Biochemist: What is the target, and where does the antibody sit on it?

Structural biologist: It is the WSC domain of cell wall integrity and stress response component 3, from Saccharomyces cerevisiae. The site is rich in aromatic residues and spans loops, strands and a little helix.

Biochemist: The target sequence is: DFNYEGCYSAADIQSAGLSLKNSYIYQSVSYCQNQCPESAVVALFNGSDCYCGNSVSFLTSLTKSTDSNCGTKCSGWPYQMCGGSSYMNVYVNA

The starting antibody Fv is: VH: QVQLVQSGAEVKKPGASVKVSCKASGYILTNDPIHWVRQAPGQGLEWMGYIYIEAGFTKYNEKFKGKATMTSDTSASTAYMELSSLRSDDTAVYYCARPPPEKFPPPPYWGQGTTVTVSS VL: DIVMTQSPSTLSASVGDRVTITCKASQSVNKYLAWYQQKPGKAPKLLISDASTLQSGVPSRFSGSGSGTEFTLTISSLQPDDFATYFCQQLDSKQLTFGQGTKLEIK

A model of the two together, with the target as the first chain:
């Protein structure tokens, strides 16, 4: 199960080594998680972008932003958020 | 039976605007997008963007930002696309469509197309 | 933008022929690729979704294959009704793009 961790700067998440899985016109939080079933962390960016990573250790060194910066609706489910223009919604596999 | 019915053909002069409608009849899931696709005479298909009718959420092909404006009327189950500052190269057939998203492949429905002719 | 390049642009064939149309993506689109058939004056008709899933009501002589960057549409034995223009479309990016089309003509 993935749990919501917070809204983080996209630059910080990209520097932490998460890589783009895809940019999908019908992106959603659950679809991104399903594309990254073995990943320790997933992140949603800019409405359509899904990032995956294999480690969560970087989170202890990053500053969490306010969720209002992650207000871009998911392209495949516009009733949830998929990051922002410069921020990502980060989910961690428990 | 779900059908997409579009407004009739339009002939416009350069500089004018046009608003094309696409009405869904029958059962349609409001959380699926309505896409707009154009086809200039003798040319291929070009995706313009989509709109979720209920949410009003839109996504545009960058090429058409500033040219096209997509809106909706949830109570009428209708999507609209307005083209502004028309030029002769905006002459095309404009389709609305529900192409199959991987996640929810409802039966694919395309409108009959609306021919917009821009002539000086 | 992901550029979709179809080949050939025009294909001449006879009834009964096996026909293959190729679509190449400028970057991986995974399996998120659709094929459409379009006849003059008509809206496109969806044939194949997810690279290989045949849509309801589409004859079994149509098939699709591929993943990543290279995809094929195959018609195993052409029928008179199959002469049309065919388009691929990728659905794995923020902006959808179509291939330029392949016109299938009677020889």
């Amino acid at each position: 199960d993935f749990n919501y961790e917070g809204c983080y700067s996209a630059a910080d998440i990209q520097s932490a080594g998460l890589s783009l899985k895809n940019s999908y016109i019908y992106q959603s939080v659950s679809y991104c998680q399903n594309q990254c079933p073995e990943s320790a962390v997933v992140a949603l960016f800019n409405g359509s972008d899904c990032y995956c990573g294999n480690s969560v250790s970087f989170l202890t060194s990053l500053t969490k932003s306010t969720d209002s910066n992650c207000g871009t609706k998911c392209s495949g489910w516009p009733y949830q958020m998929c990051g922002g223009s410069s921020y990502m919604n980060v989910y961690v596999n428990a | 039976q779900v059908q997409l019915v579009q407004s009739g053909a339009e002939v416009k002069k350069p500089g004018a605007s046009v608003k094309v409608s696409c009405k869904a009849s029958g059962y349609i899931l409001t959380n699926d997008p309505i896409h707009w696709v154009r086809q200039a005479p003798g040319q291929g298909l070009e995706w313009m963007g989509y709109i979720y009718i209920e949410a009003g959420f839109t996504k545009y092909n960058e090429k058409f930002k500033g040219k096209a404006t997509m809106t909706s009327d949830t109570s009428a189950s209708t999507a609209y696309m307005e083209l502004s500052s028309l030029r002769s190269d905006d002459t095309a057939v404009y389709y609305c469509a529900r192409p199959p998203p991987e996640k929810f492949p409802p039966p694919p429905y395309w409108g009959q197309g609306t021919t917009v002719t821009v002539s000086s | 933008d992901i550029v979709m390049t179809q080949s050939p642009s025009t294909l001449s064939a006879s009834v009964g022929d096996r026909v293959t149309i190729t679509c190449k993506a400028s970057q991986s689109v995974n399996k998120y690729l659709a094929w459409y058939q379009q006849k003059p004056g008509k809206a496109p008709k969806l044939l194949i979704s997810d690279a290989s899933t045949l849509q309801s009501g589409v004859p079994s002589r149509f098939s699709g294959s591929g993943s990543g960057t290279e995809f094929t549409l195959t018609i195993s034995s052409l029928q008179p009704d199959d002469f049309a223009t065919y388009f691929c479309q990728q659905l794995d990016s923020k902006q959808l793009t179509f291939g330029q089309g392949t016109k299938l003509e009677i020889k």

Structural biologist: Residues are numbered sequentially along each chain, not by an antibody scheme. All structures and outcomes here are computed predictions, plausible but unverified by measurement.

Biochemist: Is the heavy-chain Y50→V + K103→F variant going to bind worse?

Structural biologist: Yes, it is predicted to, so the start remains our baseline. Heavy-chain Y50 rests against target I25 and hydrogen-bonds to the backbone of I25 and S75, while heavy-chain K103 only grazes target G76. Valine lacks tyrosine's reach and hydroxyl, a possible cause, but the variant has no reliable pose to check.

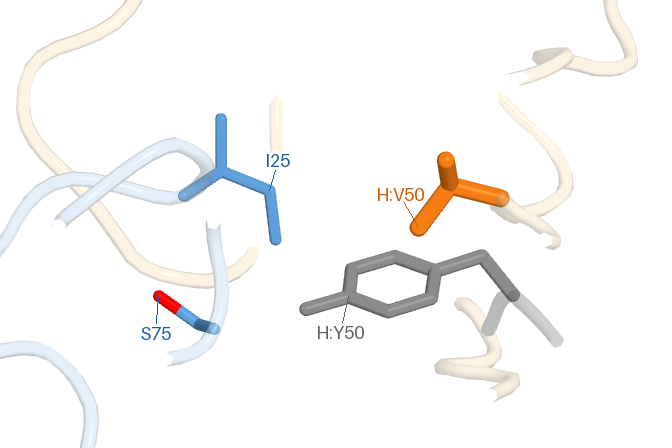
Heavy-chain Y50→V beside target I25 and S75, with the old side chain gray, the new one orange and target residues blue. In every panel, a dashed line is a polar contact in that particular model; the discussion ignores those that don't recur across predictions.

Biochemist: Frankly, is heavy-chain F57→V + light-chain Y32→M bad news for binding?

Structural biologist: No, the prediction is neutral, and the baseline stays. Heavy-chain F57 lies against target K73, S75 and P78; light-chain Y32 touches target Y24 and hydrogen-bonds to target Y31. The variant cannot be placed confidently, so its tolerance of losing both rings is unexplained.

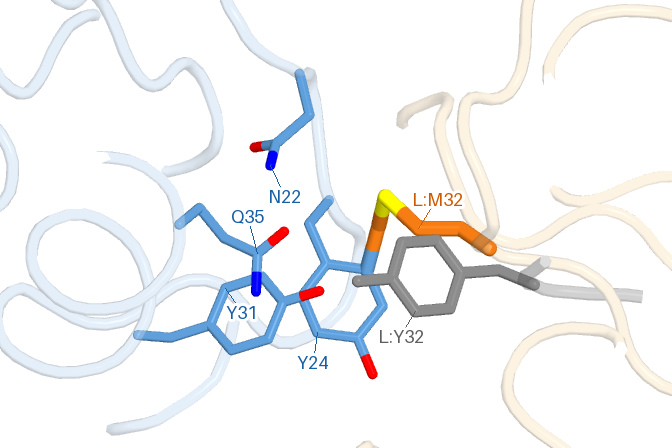
Light-chain Y32→M with target N22, Y24, Y31 and Q35.

Biochemist: How would you categorise heavy-chain Y50→T + heavy-chain F57→Q + light-chain Y32→I: affinity-enhancing, reducing or neutral?

Structural biologist: Affinity-reducing, as modelled. Three aromatic side chains that contact the target go at once, and the new pose is uncertain. Both variants lacking heavy-chain Y50 fall behind, which hints that it matters without isolating it.

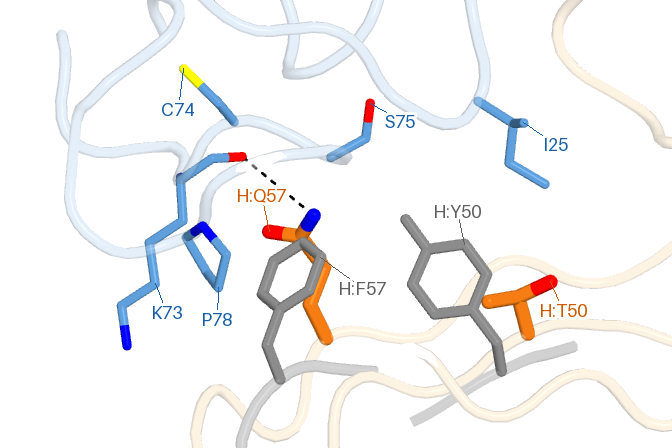
Heavy-chain Y50→T + F57→Q with target I25, K73, S75 and P78.

Biochemist: Good or bad for binding: heavy-chain T30→P + heavy-chain P105→G + light-chain D92→G?

Structural biologist: Good, by a large predicted margin, and this becomes the baseline. Heavy-chain G105 gains a hydrogen bond from its backbone to target Y26, where proline had no steady contact. Glycine frees the backbone and restores its NH, which may help CDR-H3 fit. Heavy-chain position 30 still makes no lasting contact, and light-chain position 92 stays marginal. Elsewhere, heavy-chain E54 gains a bond to target Y79, while heavy-chain Y50 loses its bond to target I25. No single replacement can take the credit.

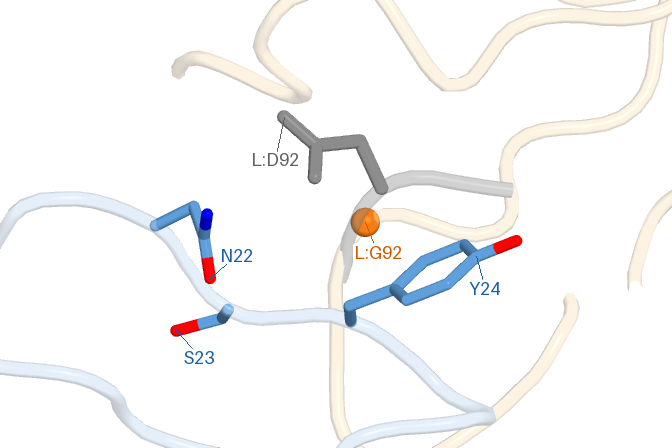
Light-chain D92→G with target N22, S23 and Y24.

Biochemist: Will light-chain Y32→S + L91→V bind worse?

Structural biologist: Yes, far worse in the prediction. In the baseline, light-chain Y32 nestles among target N22, Y24 and Y31, hydrogen-bonding to N22 and Y31; serine keeps none of that. Light-chain L91 contacts target Y24 and I25 and pairs backbones with I25, whereas valine only skims them. The shorter side chains probably leave this patch underfilled.

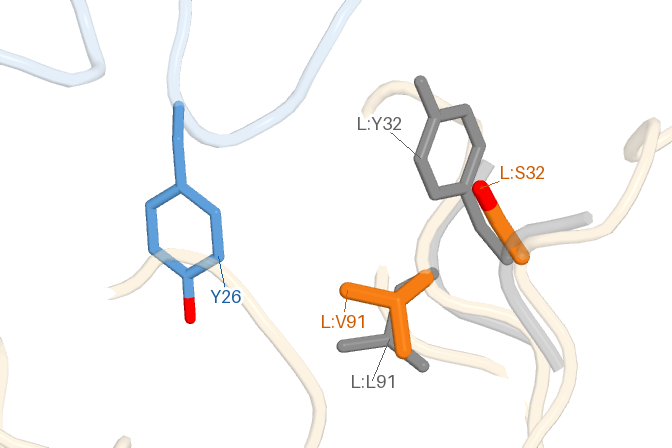
Light-chain Y32→S + L91→V near target Y26, with the old binder laid onto the new pose.

Biochemist: Is heavy-chain L29→F + F104→K bad news?

Structural biologist: No, good news: predicted binding rises, and both enter the baseline. Heavy-chain position 29 has no steady target contact either way. Heavy-chain K104 leans on target Y26 as phenylalanine did, plausibly through its hydrocarbon stem, and heavy-chain P99 loses touch with that ring. These contacts don't explain the gain.

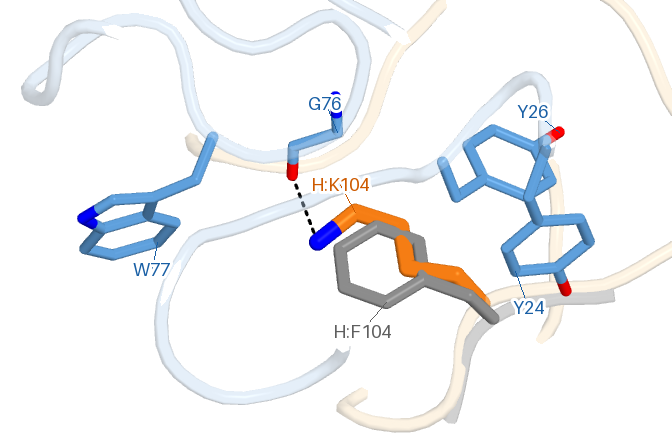
Heavy-chain F104→K with target Y24, Y26, G76 and W77.

Biochemist: Which category fits heavy-chain F29→L + light-chain L96→I?

Structural biologist: Affinity-neutral by computation, so neither is kept. Leucine and isoleucine at light-chain position 96 both make hydrophobic contact with target I25. Reverting heavy-chain position 29 has no evident cost here, suggesting, without proving, that heavy-chain K104 supplied the previous gain.

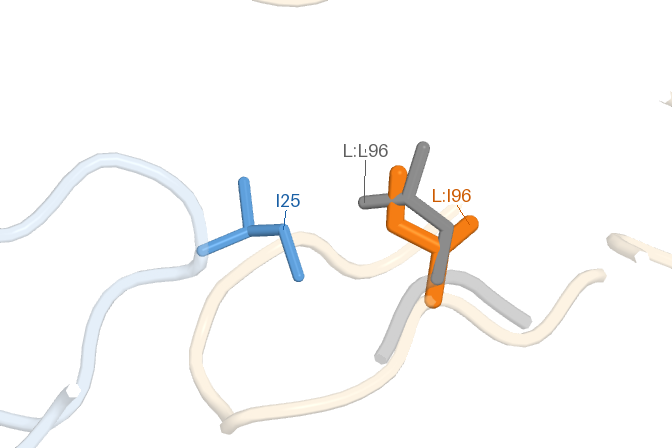
Light-chain L96→I with target I25.

Biochemist: Is light-chain N30→Y + Y32→H good or bad for binding?

Structural biologist: Bad, the model says. Light-chain N30 hardly reaches target K21 and N22, whereas tyrosine lies against both and hydrogen-bonds to K21. Light-chain H32 keeps the old ring's packing partners but loses the hydrogen bond to target Y31. The added contacts evidently bring no net benefit, though either replacement could be responsible.

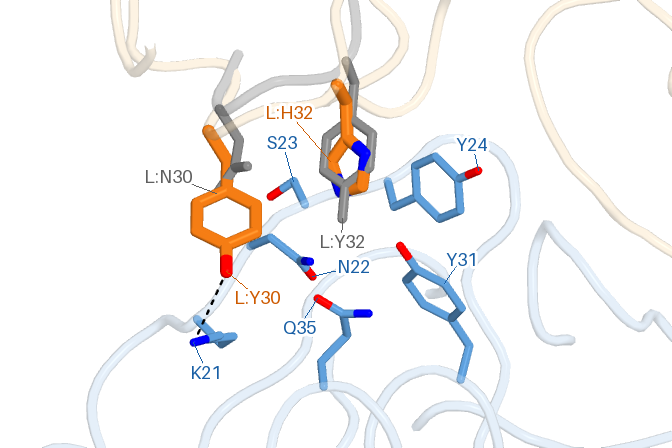
Light-chain N30→Y + Y32→H with target K21, N22, Y24 and Y31.

Biochemist: Is heavy-chain A55→S + F57→Y + K104→L going to bind worse?

Structural biologist: No, it is expected to bind about equally, and the baseline stands. Heavy-chain S55 still meets target Y79, and heavy-chain Y57 still meets target K73 and P78, with neither new hydroxyl bonding to the target. Heavy-chain L104 keeps target Y26 and adds G76. Largely preserved packing may explain the tie.

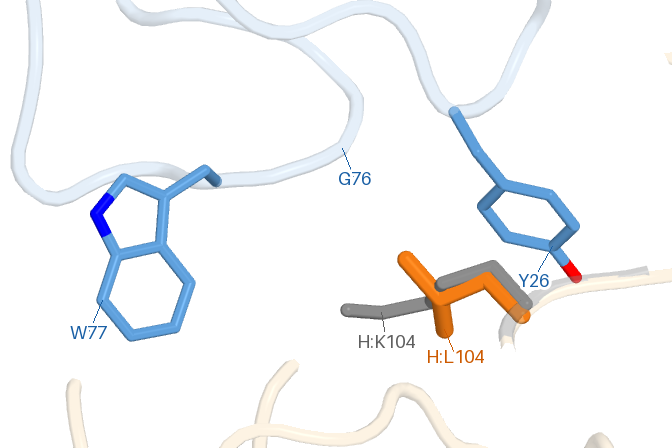
Heavy-chain K104→L with target Y26, G76 and W77.

Biochemist: Plainly, is heavy-chain H35→I + light-chain Q95→M bad news?

Structural biologist: Yes, predicted binding suffers. Heavy-chain H35 presses against target Y26 and hydrogen-bonds to it; isoleucine cannot form that bond and scarcely reaches it. Heavy-chain K104 and G105 also lose that tyrosine, although heavy-chain Y50 and P99 now touch it. Light-chain position 95 remains peripheral, so the lost hydrogen bonds seem the likelier cause.

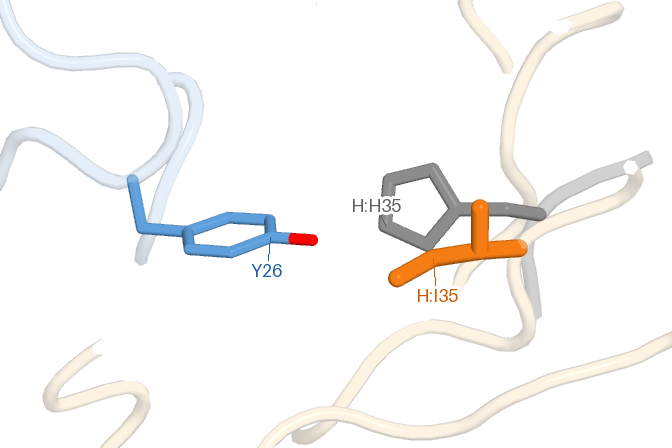
Heavy-chain H35→I with target Y26.

Biochemist: Categorise heavy-chain Y52→F + light-chain K94→S for me.

Structural biologist: Affinity-enhancing in the model, and both join the baseline. Heavy-chain F52 keeps a ring against target G76 and P78 but gives up tyrosine's bond to the target S75 backbone. Light-chain position 94 only brushes the target before and after. The contacts offer no clear reason for the improvement.

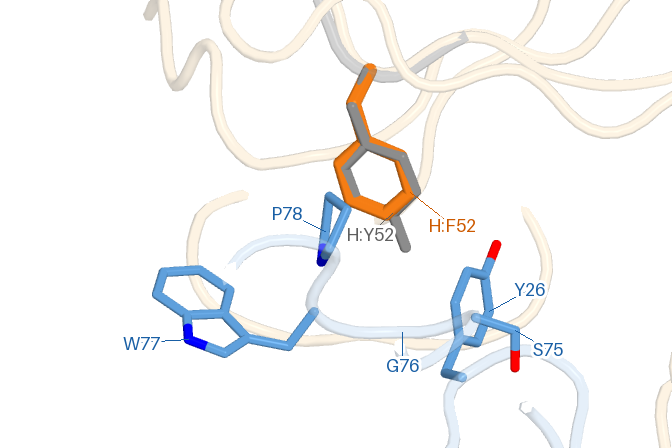
Heavy-chain Y52→F with target S75, G76 and P78.

Biochemist: Good or bad: heavy-chain F57→W + light-chain Y32→M + light-chain L91→W?

Structural biologist: Bad, with a large predicted loss. Heavy-chain W57 keeps its neighbours and adds target S75, but light-chain M32 retains only target Y24. Light-chain W91 shifts from target I25 to Y26, losing the backbone pairing, and heavy-chain G105 loses its bond to target Y26. Since that methionine was tolerated in an earlier combination, bulk at light-chain position 91 is a reasonable suspect.

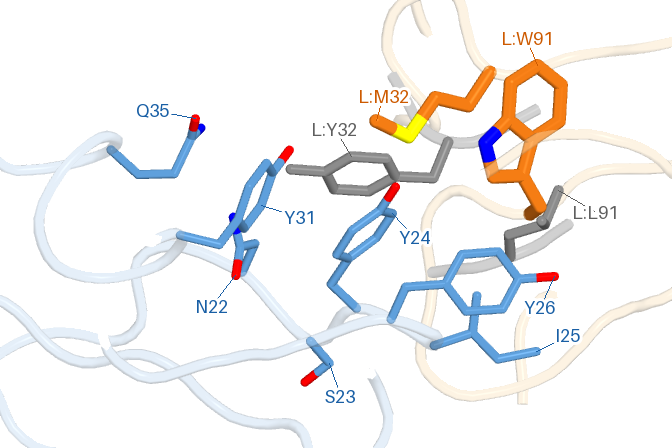
Light-chain Y32→M + L91→W with target N22, Y24, I25, Y26 and Y31.

Biochemist: Will heavy-chain F52→Y + light-chain L96→I bind worse?

Structural biologist: No, about equally by prediction, so the baseline holds. Heavy-chain Y52 bonds to the backbone of target S75 and G76, and light-chain I96 preserves contact with target I25. The extra bonds may merely repay the cost of taking the hydroxyl out of water. The tie also hints that light-chain S94 contributed to the earlier gain.

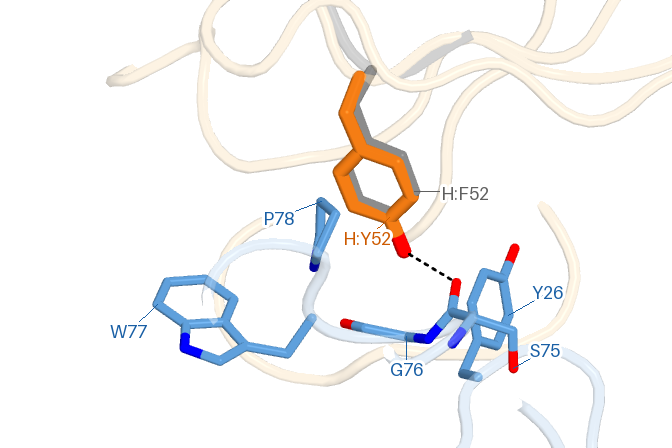
Heavy-chain F52→Y with target S75, G76 and P78.

Biochemist: Is heavy-chain K104→L + light-chain S93→V bad news for binding?

Structural biologist: Yes, computed binding weakens. Light-chain S93 shares a backbone-to-backbone hydrogen bond with target I25, which valine loses. Heavy-chain L104 touches target Y26 and G76, as it did in a neutral variant. That points toward valine, whose branching may suit this CDR-L3 position poorly.

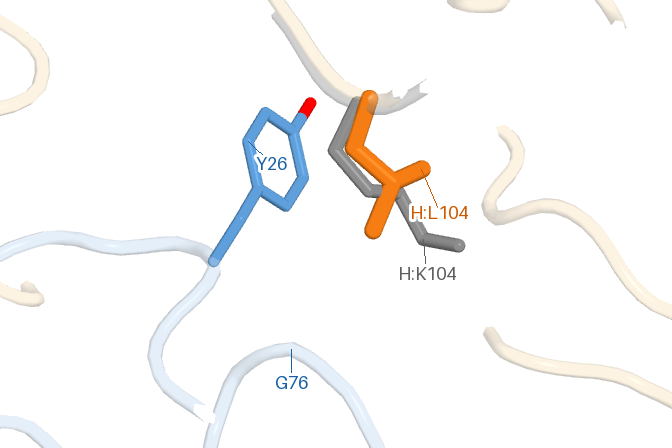
Heavy-chain K104→L with target Y26 and G76.

Biochemist: Does heavy-chain K104→I + light-chain S93→F enhance affinity, reduce it or leave it alone?

Structural biologist: It sharply reduces predicted affinity. Yet heavy-chain I104 still contacts target Y26, and light-chain F93 keeps the backbone bond to target I25, so that bond alone is not enough. Heavy-chain P33 loses target Y26 and light-chain Y32 loses target N22, perhaps because the new side chains displace neighbouring loops.

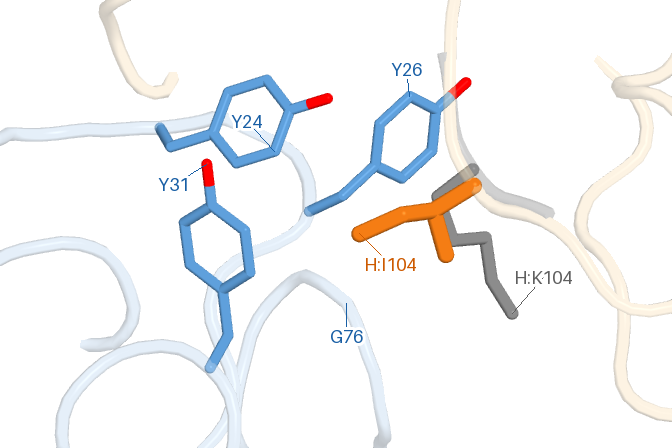
Heavy-chain K104→I with target Y24, Y26, Y31 and G76.

Biochemist: Good or bad for binding: heavy-chain N31→W + light-chain S93→L?

Structural biologist: Very bad, as modelled. Heavy-chain W31 lies against target W77 and Y79 but forfeits asparagine's hydrogen bond to Y79. Light-chain L93 loses the backbone pairing with target I25. Either could hurt, though once again a larger residue replaces that serine.

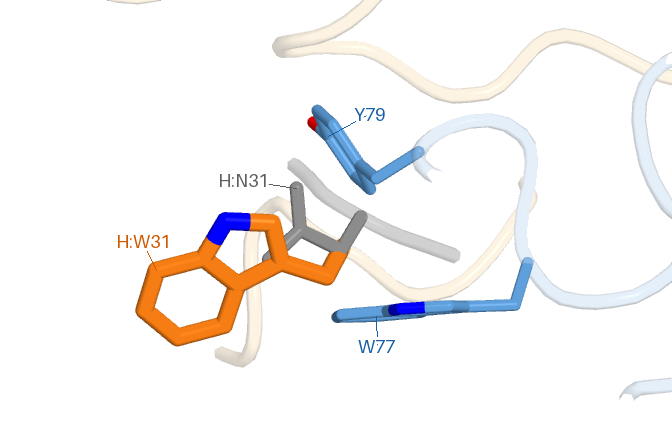
Heavy-chain N31→W with target W77 and Y79.

Biochemist: Is heavy-chain F52→I + light-chain S93→H going to bind worse?

Structural biologist: Yes, it is predicted to be far worse. It removes the heavy-chain ring covering target G76 and P78 and enlarges the light-chain residue paired with target I25. Lost packing and crowding are both plausible, but there is no trustworthy pose to distinguish them.

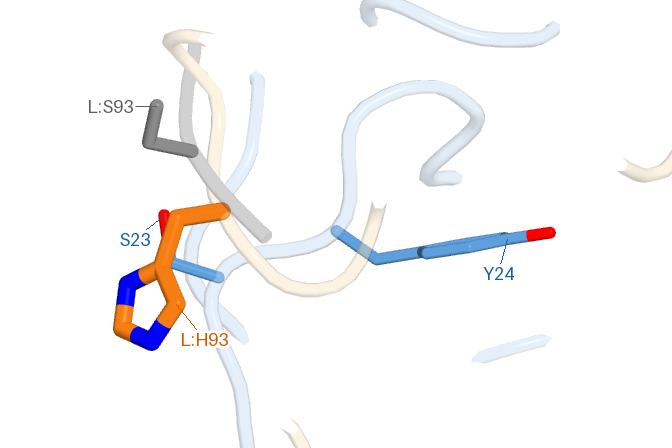
Light-chain S93→H with target S23 and Y24.

Biochemist: Which design ranks best overall?

Structural biologist: The one carrying heavy-chain L29→F + T30→P + Y52→F + F104→K + P105→G and light-chain D92→G + K94→S. It is predicted to bind far better than the start, with a confidently modelled interface.

Its sequence is: VH: QVQLVQSGAEVKKPGASVKVSCKASGYIFPNDPIHWVRQAPGQGLEWMGYIFIEAGFTKYNEKFKGKATMTSDTSASTAYMELSSLRSDDTAVYYCARPPPEKKGPPPYWGQGTTVTVSS VL: DIVMTQSPSTLSASVGDRVTITCKASQSVNKYLAWYQQKPGKAPKLLISDASTLQSGVPSRFSGSGSGTEFTLTISSLQPDDFATYFCQQLGSSQLTFGQGTKLEIK

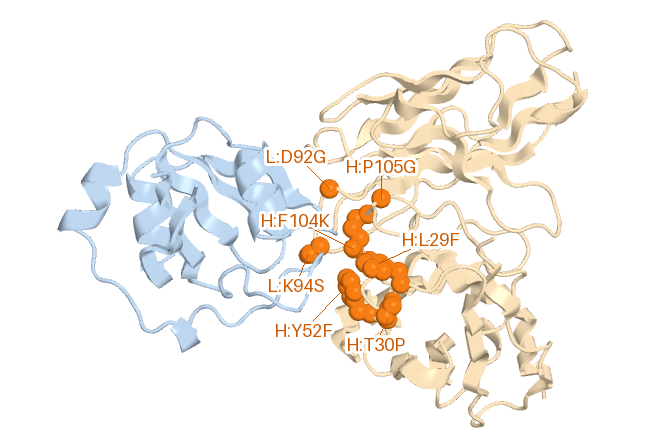
The whole final complex, with the target pale blue, the binder pale orange and side chains that differ from the start as orange spheres.

Biochemist: So what does this target want from a binder?

Structural biologist: The predictions favor a close fit around target I25 and Y26. The isoleucine takes hydrophobic contact from heavy-chain Y50 and light-chain L91 and L96, plus backbone bonds from light-chain L91 and S93. The tyrosine takes hydrogen bonds from heavy-chain H35 and the heavy-chain G105 backbone, with heavy-chain P33 and K104 alongside.

On one flank, they favor light-chain tyrosine 32 against target N22, Y24 and Y31, although methionine was tolerated in one combination. On the other, they favor phenylalanine or tyrosine at heavy-chain positions 52 and 57 around target P78, with polar heavy-chain N31 and E54 bonding to target Y79.

They also favor small residues at light-chain positions 92 to 94. They argue against enlarging light-chain S93, shrinking or enlarging light-chain L91, and replacing heavy-chain H35 or Y50 with non-aromatic residues. Because every variant combines replacements, each of these preferences remains an inference.